Scientist: The target is a SPOR domain-containing protein from the Bacteroidota/Chlorobiota group: MYTVQVGAFGRAPNALGVQRLVKKHFGTLPVFNNFQAEDKLYRVSIGKFETRKEASALRRRLLRSDSTSYAQCWVTYIKR

The starting nanobody, numbered sequentially along its chain, is: EVQLVESGGGLVQAGGSLRLSCVASGIILSLSAMAWYRQPPGNERDWVATIWAVFTDYADSVKGRFTVSRDNAKNTLYLQMNSLEPEDTATYYCWDIKRKIWGQGTLVTVSS

Predicted structure:
């Protein structure tokens, strides 16, 4: 499945802050906050899509809404 | 092919300053979320700083002393390290967060 990565943080409170902000603005979409042991980063992502095209459309919406906050966001694949 | 090459490490006295560089090839660094890590001798690799868009984030141990930045024209990520302490002795690595690529590392030794 595809999602849009919107943040990665070494500090949990910073990741939580972004998760809350994204949820406030895009509350109809699922928002994930996952710790990755490999790099010890809390990764924040939005959306759960079956296609890259759907996730790419969300990425474009994010950039139009706030190009500063969502700069460098990317579509990634999540293995189920 | 993406490569990250760190440089600027060396021997420095406590209280001194050093600027590390991470030169990227195969990517546009200004469009990439990046981080710095360090590995003290005999220890695991620890997070130091992150730069994502306009956001920067620092480990408590380095906040106020270290600054992450980038130079888009040179496709280079920097770590400015001030007020260095012996506890800052480590091999420093840059990390491409999206592509999960490490650089080769640069050794910083801080003597008292």
């Amino acid at each position: 499945m595809y999602t849009v990565q919107v943040g990665a943080f070494g500090r949990a409170p910073n990741a939580l802050g972004v998760q809350r902000l994204v949820k406030k603005h895009f509350g109809t979409l699922p928002v994930f906050n996952n710790f990755q042991a490999e790099d010890k980063l809390y990764r924040v992502s939005i959306g759960k899509f079956e296609t890259r095209k759907e996730a790419s459309a969300l990425r474009r919406r994010l950039l139009r809404s706030d190009s500063t906050s969502y700069a460098q966001c990317w579509v990634t694949y999540i293995k189920r | 092919e993406v490569q990250l090459v760190e440089s600027g490490g060396g021997l420095v006295q406590a209280g001194g300053s050093l600027r590390l560089s991470c030169v990227a090839s195969g990517i546009i660094l200004s469009l990439s979320a990046m981080a710095w890590y360090r590995q003290p001798p005999g220890n695991e690799r620890d997070w130091v700083a992150t730069i994502w868009a306009v956001f920067t984030d620092y480990a408590d141990s380095v906040k106020g002393r270290f600054t992450v930045s980038r130079d888009n024209a040179k496709n280079t990520l920097y770590l400015q390290m001030n007020s260095l302490e012996p506890e800052d002795t480590a091999t420093y690595y840059c990390w491409d967060i999206k592509r999960k690529i490490w650089g080769q590392g640069t050794l910083v030794t801080v003597s008292s």

Colleague: All structures and outcomes here are model predictions, with no experimental test behind them.

Scientist: Is the W52F/V54T variant worth synthesizing for tighter binding?

Colleague: Probably not; predicted binding is unchanged, so the starting design remains our reference. Binder Trp52 in CDR2 lies against target residues Gln5 to Ala8 and Trp74, and hydrogen-bonds to the target's Ala71 backbone. Phenylalanine loses that bond but still covers Val6, Gly7 and Trp74, which may suffice. Binder Thr54 largely gives up valine's contact with target Thr68.

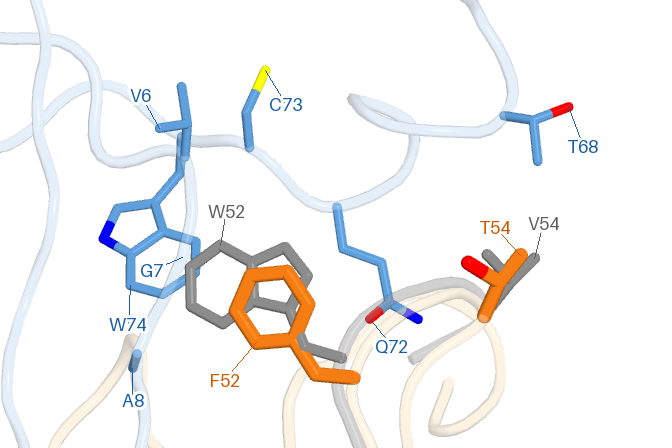
W52F and V54T near target Val6, Gly7, Thr68 and Trp74, with old side chains gray, new ones orange and target residues blue. Each close-up shows one of several predicted models, with close polar atoms joined by dashes; the text goes by what most predictions agree on, which may be fewer bonds.

Scientist: After S32K and F55L, does the binder attach better?

Colleague: No, it is predicted to attach about as before. In CDR1, Lys32 rests against target Gln72, which serine only grazed, while CDR2's Leu55 loses a faint contact with target Ser69. Added packing on Gln72 may offset the loss of its hydrogen bonds with the binder's Ser30 and Ala53 backbones.

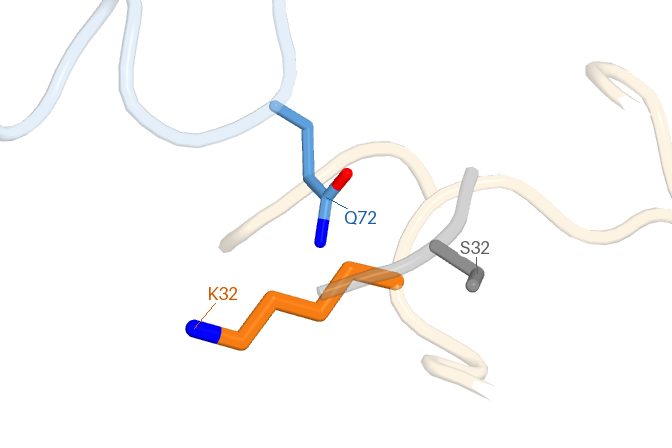
S32K beside target Gln72.

Scientist: Is the S30E/L31Y variant worse at binding than the reference?

Colleague: No, it is modelled as equivalent. Binder Glu30 keeps serine's hydrogen bond to target Gln72, which uses the backbone and so needs no particular side chain. Binder Tyr31, like leucine, only brushes Gln72.

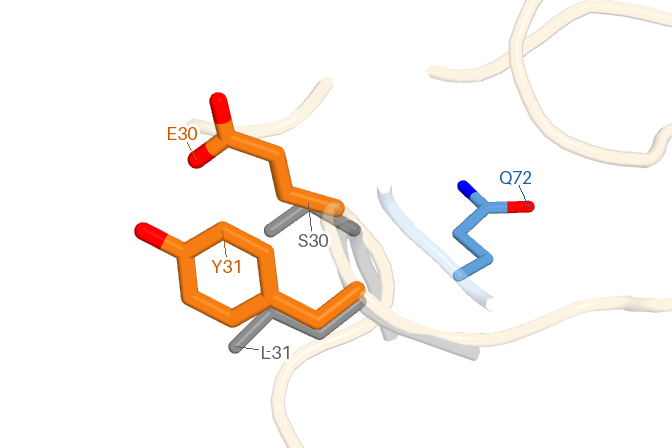
S30E and L31Y beside target Gln72.

Scientist: Which binds more tightly, the A53L/K98L variant or the reference?

Colleague: The reference, by a wide predicted margin. There, binder Ala53 bonds through its backbone to target Gln72, and Lys98 in CDR3 leans on target Trp74. The variant has no reliable placement on the target. Leucine may crowd the close backbone approach at position 53, but either substitution could be responsible.

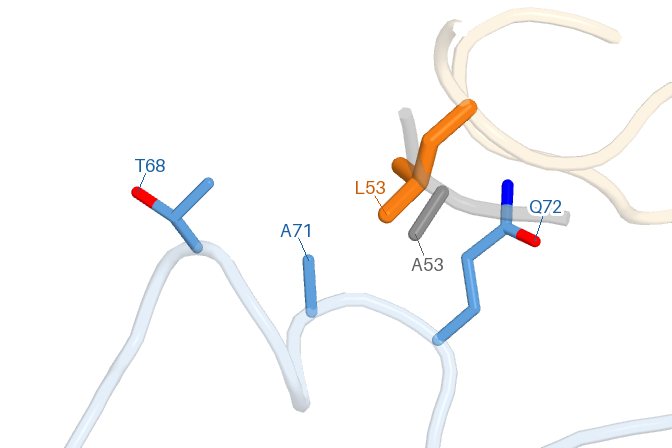
A53L near target Thr68, Ala71 and Gln72.

Scientist: Would S30P with F55L be worth making for a tighter grip?

Colleague: Probably not; computed binding stays level. Proline has no backbone NH to donate, and binder Pro30 packs against target Gln72 where serine made a hydrogen bond. Binder Ala53 also loses its bond to Gln72, but Ser32 gains one, perhaps compensating. Binder Leu55 again makes no lasting contact.

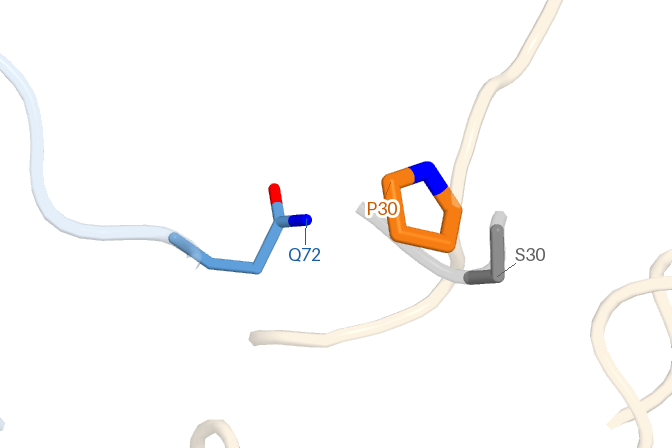
S30P beside target Gln72.

Scientist: Do F55I and D57V make the binder attach better?

Colleague: No, expected attachment is much the same. Binder Asp57 in CDR2 hydrogen-bonds to target Asn14 and the backbone of Gly10 and Arg11. Valine trades those bonds for packing against target Phe9, Arg11 and Asn14, apparently an even exchange. Binder Ile55 skims Phe9 instead of Ser69.

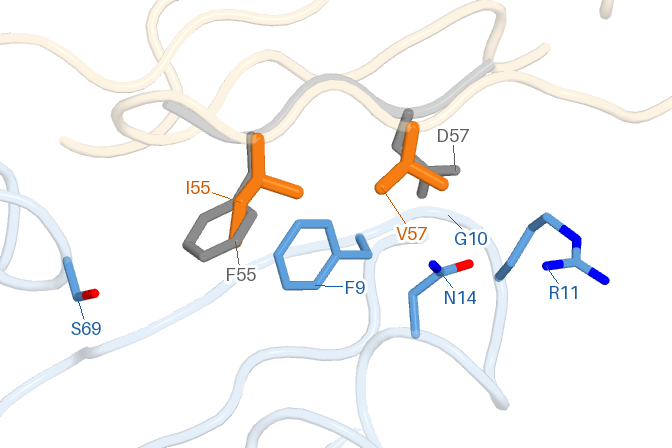
D57V and F55I near target Phe9, Arg11, Asn14 and Ser69.

Scientist: Does the L31T/S32Y variant bind worse than the reference?

Colleague: No, the prediction is a tie. Both original residues just graze target Gln72, as does the new Tyr32. Binder Thr31 gains a backbone hydrogen bond to Gln72 while binder Ser30 and Ala53 lose theirs, suggesting that this glutamine accepts alternative partners.

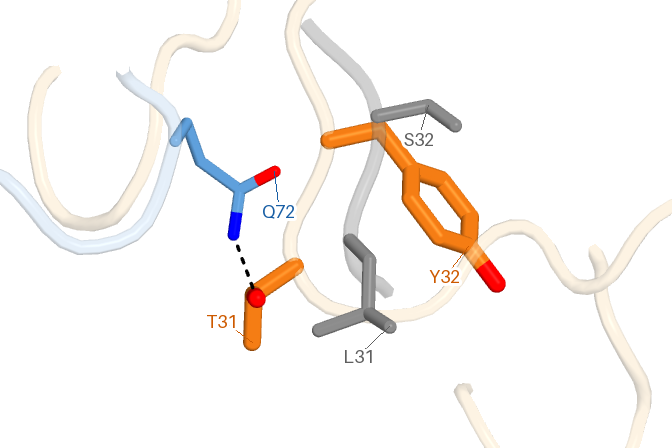
L31T and S32Y beside target Gln72, with the old binder laid onto the new pose.

Scientist: Compare T50W/W95R with the reference: which binds more tightly?

Colleague: The reference is predicted to, by far. Its Thr50 in CDR2 sits lightly against target Ala8, Gly10 and Leu41, and its Trp95 in CDR3 both packs against and hydrogen-bonds to target Asp39. The variant cannot be placed with confidence. Tryptophan may not fit at 50, or arginine, though opposite in charge to Asp39, may poorly replace the broad ring at 95.

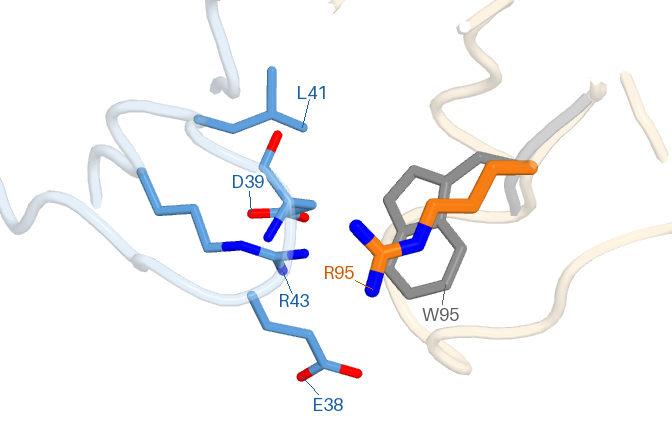
W95R near target Glu38, Asp39, Leu41 and Arg43, with the variant laid onto the reference pose.

Scientist: Is S32V/A53P worth synthesizing if I want higher affinity?

Colleague: No, it is expected to bind worse. Binder Pro53 packs against target Gln72 but loses alanine's backbone bond, while binder Val32 gains one to that glutamine. Binder Trp52 also loses contact with target Val6, and binder Lys100 its salt bridge to target Glu38. Earlier variants tolerate losing the bond at 53, so proline's bulk or rigidity may matter more, or valine may contribute.

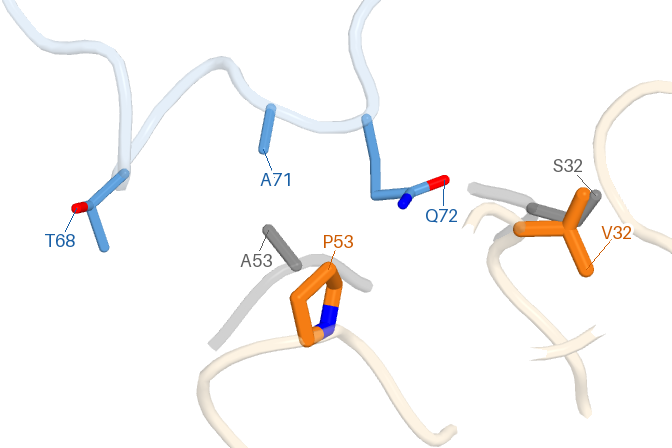
A53P and S32V near target Thr68, Ala71 and Gln72.

Scientist: With D57Y and K100N, does the binder attach better than before?

Colleague: No, far less well in the model. The substitutions remove binder Asp57's hydrogen-bonding carboxylate and the charge that pairs CDR3's Lys100 with target Glu38, and no dependable pose emerges. Since valine is tolerated at 57, tyrosine's size is a plausible problem, though Asn100 cannot be excluded.

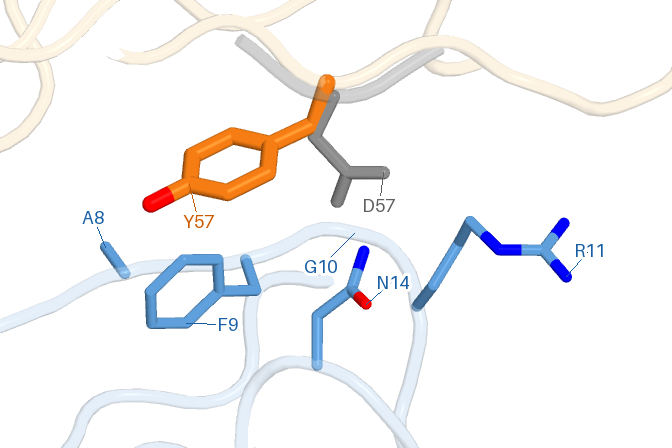
D57Y near target Phe9, Gly10, Arg11 and Asn14, with the variant laid onto the reference pose.

Scientist: Is W52Y/I97F a weaker binder than the reference?

Colleague: Yes, it is predicted to be much weaker. Ile97 in CDR3 normally nestles against target Ala8 and Leu41 and bonds through its backbone to target Arg43, while binder Trp52 covers the strand carrying Ala8. A rigid ring at 97 or a hydroxyl at 52 might spoil this fit, but the variant's pose is too uncertain to tell.

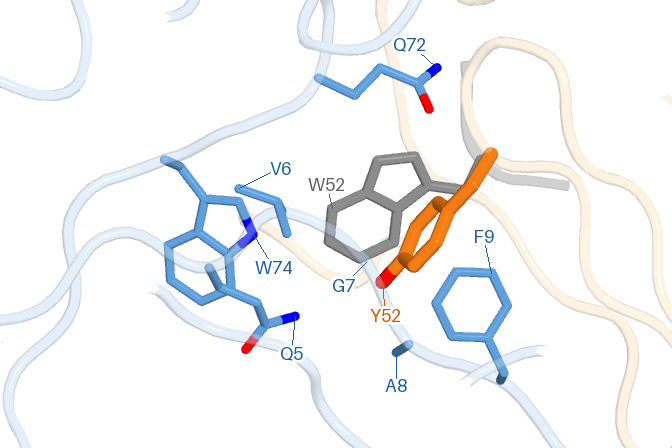
W52Y near target Gln5 to Phe9, Gln72 and Trp74.

Scientist: Between W52R/K100D and the reference, which holds the target more tightly?

Colleague: The reference, and the computed gap is large. Binder Arg52 puts a flexible, charged chain where tryptophan covered a mostly nonpolar patch, and binder Asp100 puts an acid where lysine paired with target Glu38. Both look unfavorable, but without a trustworthy pose that remains inference.

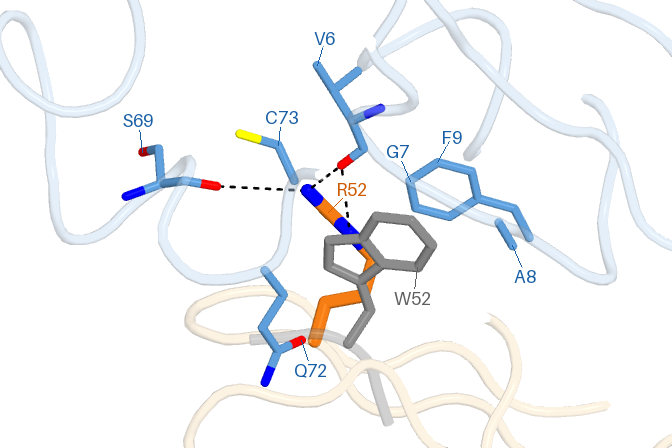
W52R near target Val6 to Phe9, Gln72 and Cys73.

Scientist: Should I synthesize W95L/K100Y for tighter binding?

Colleague: No, its predicted binding is worse. Binder Leu95 hardly reaches target Asp39 and cannot supply tryptophan's hydrogen bond. Binder Tyr100 does settle against Asp39, but gives up the salt bridge to target Glu38. Together they probably loosen the hold on this acidic loop.

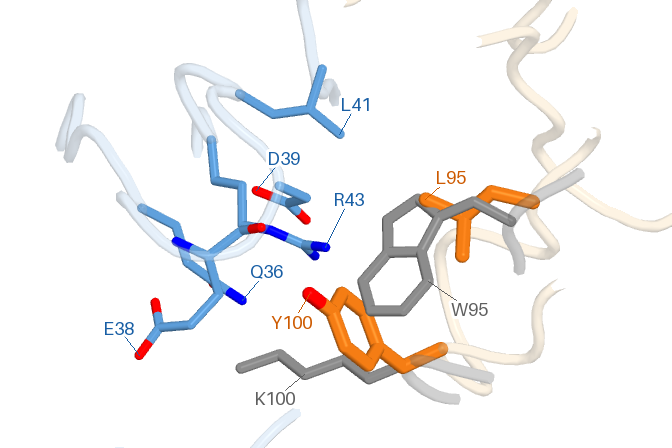
K100Y and W95L near target Glu38, Asp39 and Arg43.

Scientist: Is attachment better after S30D and K100L?

Colleague: No, it is modelled as about the same, so the starting design is still the reference. Binder Asp30, like serine, hydrogen-bonds to target Gln72. Binder Leu100 loses the bridge to target Glu38 but also removes a positive charge near target Arg43, and these effects may cancel. That tolerance hints that losing Trp95 hurts the previous variant.

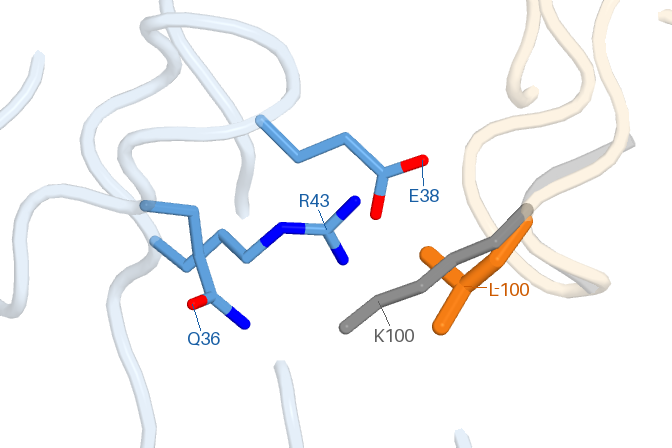
K100L near target Gln36, Glu38 and Arg43.

Scientist: Is Y58D/K98R worse at binding than the reference?

Colleague: No, it is predicted to be better, and becomes the new reference. In CDR2, Tyr58 scarcely meets target Arg11, whereas Asp58 forms a salt bridge and a backbone hydrogen bond with it. Binder Arg98 lies on target Trp74 as lysine did, and binder Asp57 gains contact with target Phe9. The new charge pair is an appealing explanation, but neither substitution appears alone.

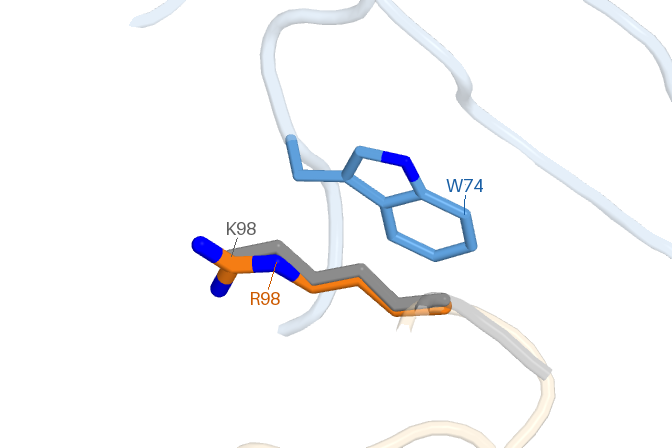
K98R beside target Trp74.

Scientist: Add M34L and A53G to that reference: which version binds more tightly?

Colleague: The M34L/A53G variant, by prediction, so both substitutions carry forward. Binder Gly53 keeps the backbone bond to target Gln72 and drops alanine's contact with target Ser69. Binder Ala33 and Trp52 gain packing on target Trp74 and Phe9, respectively. Glycine may let the loop settle closer, consistent with the poorer leucine and proline variants. Position 34 in CDR1 has no stable target contact either way, but could act indirectly.

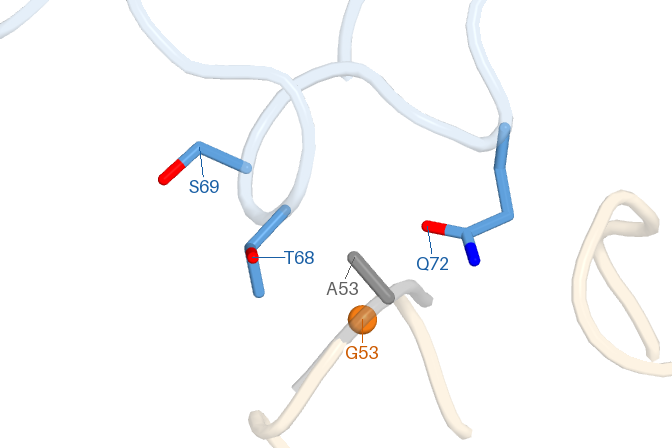
A53G near target Thr68, Ser69 and Gln72.

Scientist: Is adding T56P and K100R worth a synthesis for tighter binding?

Colleague: Yes, likely; computed binding improves, and this becomes the reference. Pro56 in CDR2 just reaches target Asn14, where threonine had no regular contact, and binder Arg100 keeps the bridge to target Glu38. Binder Asp57 actually loses a salt bridge to target Arg11, so the contacts do not explain the gain.

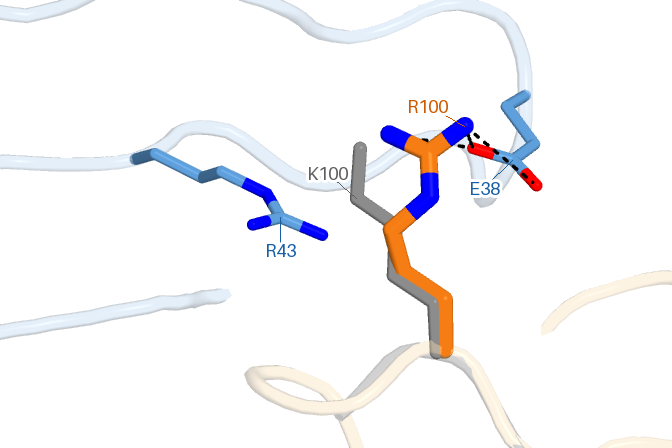
K100R near target Glu38 and Arg43.

Scientist: After L31D and S32V, does the binder attach better?

Colleague: No, it is expected to attach less well, so neither is kept. Binder Asp31 still grazes target Ala71 but no longer Gln72. Binder Val32 gains a backbone bond to Gln72 while binder Ser30 loses its own, a swap that hardly explains the decline. Both variants containing S32V fare worse, though each has a second substitution.

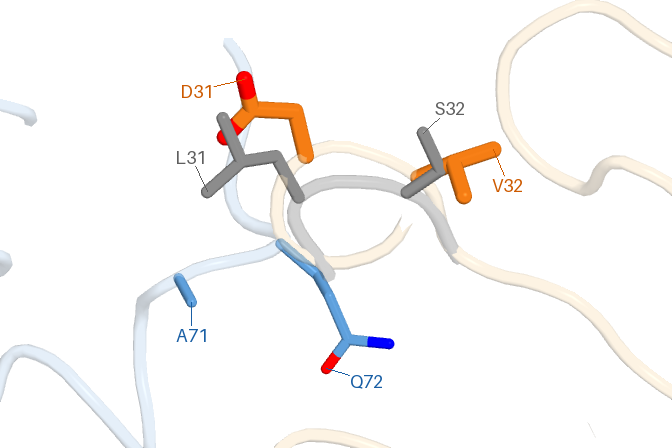
L31D and S32V near target Ala71 and Gln72.

Scientist: Which design is best overall?

Colleague: The one carrying M34L, A53G, T56P, Y58D, K98R and K100R. It is predicted to bind far better than the start, with a confidently modelled interface. Its sequence is: EVQLVESGGGLVQAGGSLRLSCVASGIILSLSALAWYRQPPGNERDWVATIWGVFPDDADSVKGRFTVSRDNAKNTLYLQMNSLEPEDTATYYCWDIRRRIWGQGTLVTVSS

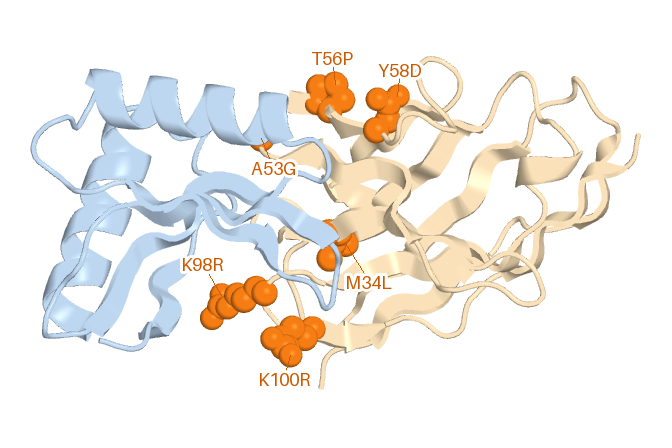
The final complex, with the target pale blue, the binder pale orange and side chains that differ from the start as orange spheres.

Scientist: So what does this target want from a binder?

Colleague: The predictions favor a nonpolar center, with binder Trp52 across target Val6 to Phe9 and Trp74, and binder Ile97 against target Ala8, Leu41 and Trp74. Phenylalanine seems tolerable at 52. Target Gln72 is held through the binder's backbone at 30 and 53, with varied side chains accepted at 30 and a very small one apparently preferred at 53.

Around that center, they favor complementary polar groups. Binder Asp57, Asp58 and Asp60 gather around target Arg11, which framework Trp47 also covers. Framework Glu44 and Asp46 pair with target Lys40, and binder Tyr37 and Trp95 hold target Asp39. Binder Arg100 meets target Glu38, and a long basic side chain at 98 lies on target Trp74.

They disfavor variants with leucine or proline at binder position 53, large aromatics at 50, 57 or 97, arginine or tyrosine at 52, valine at 32, or a replacement for Trp95. Every substitution comes paired with another, so each of these individual preferences remains an inference.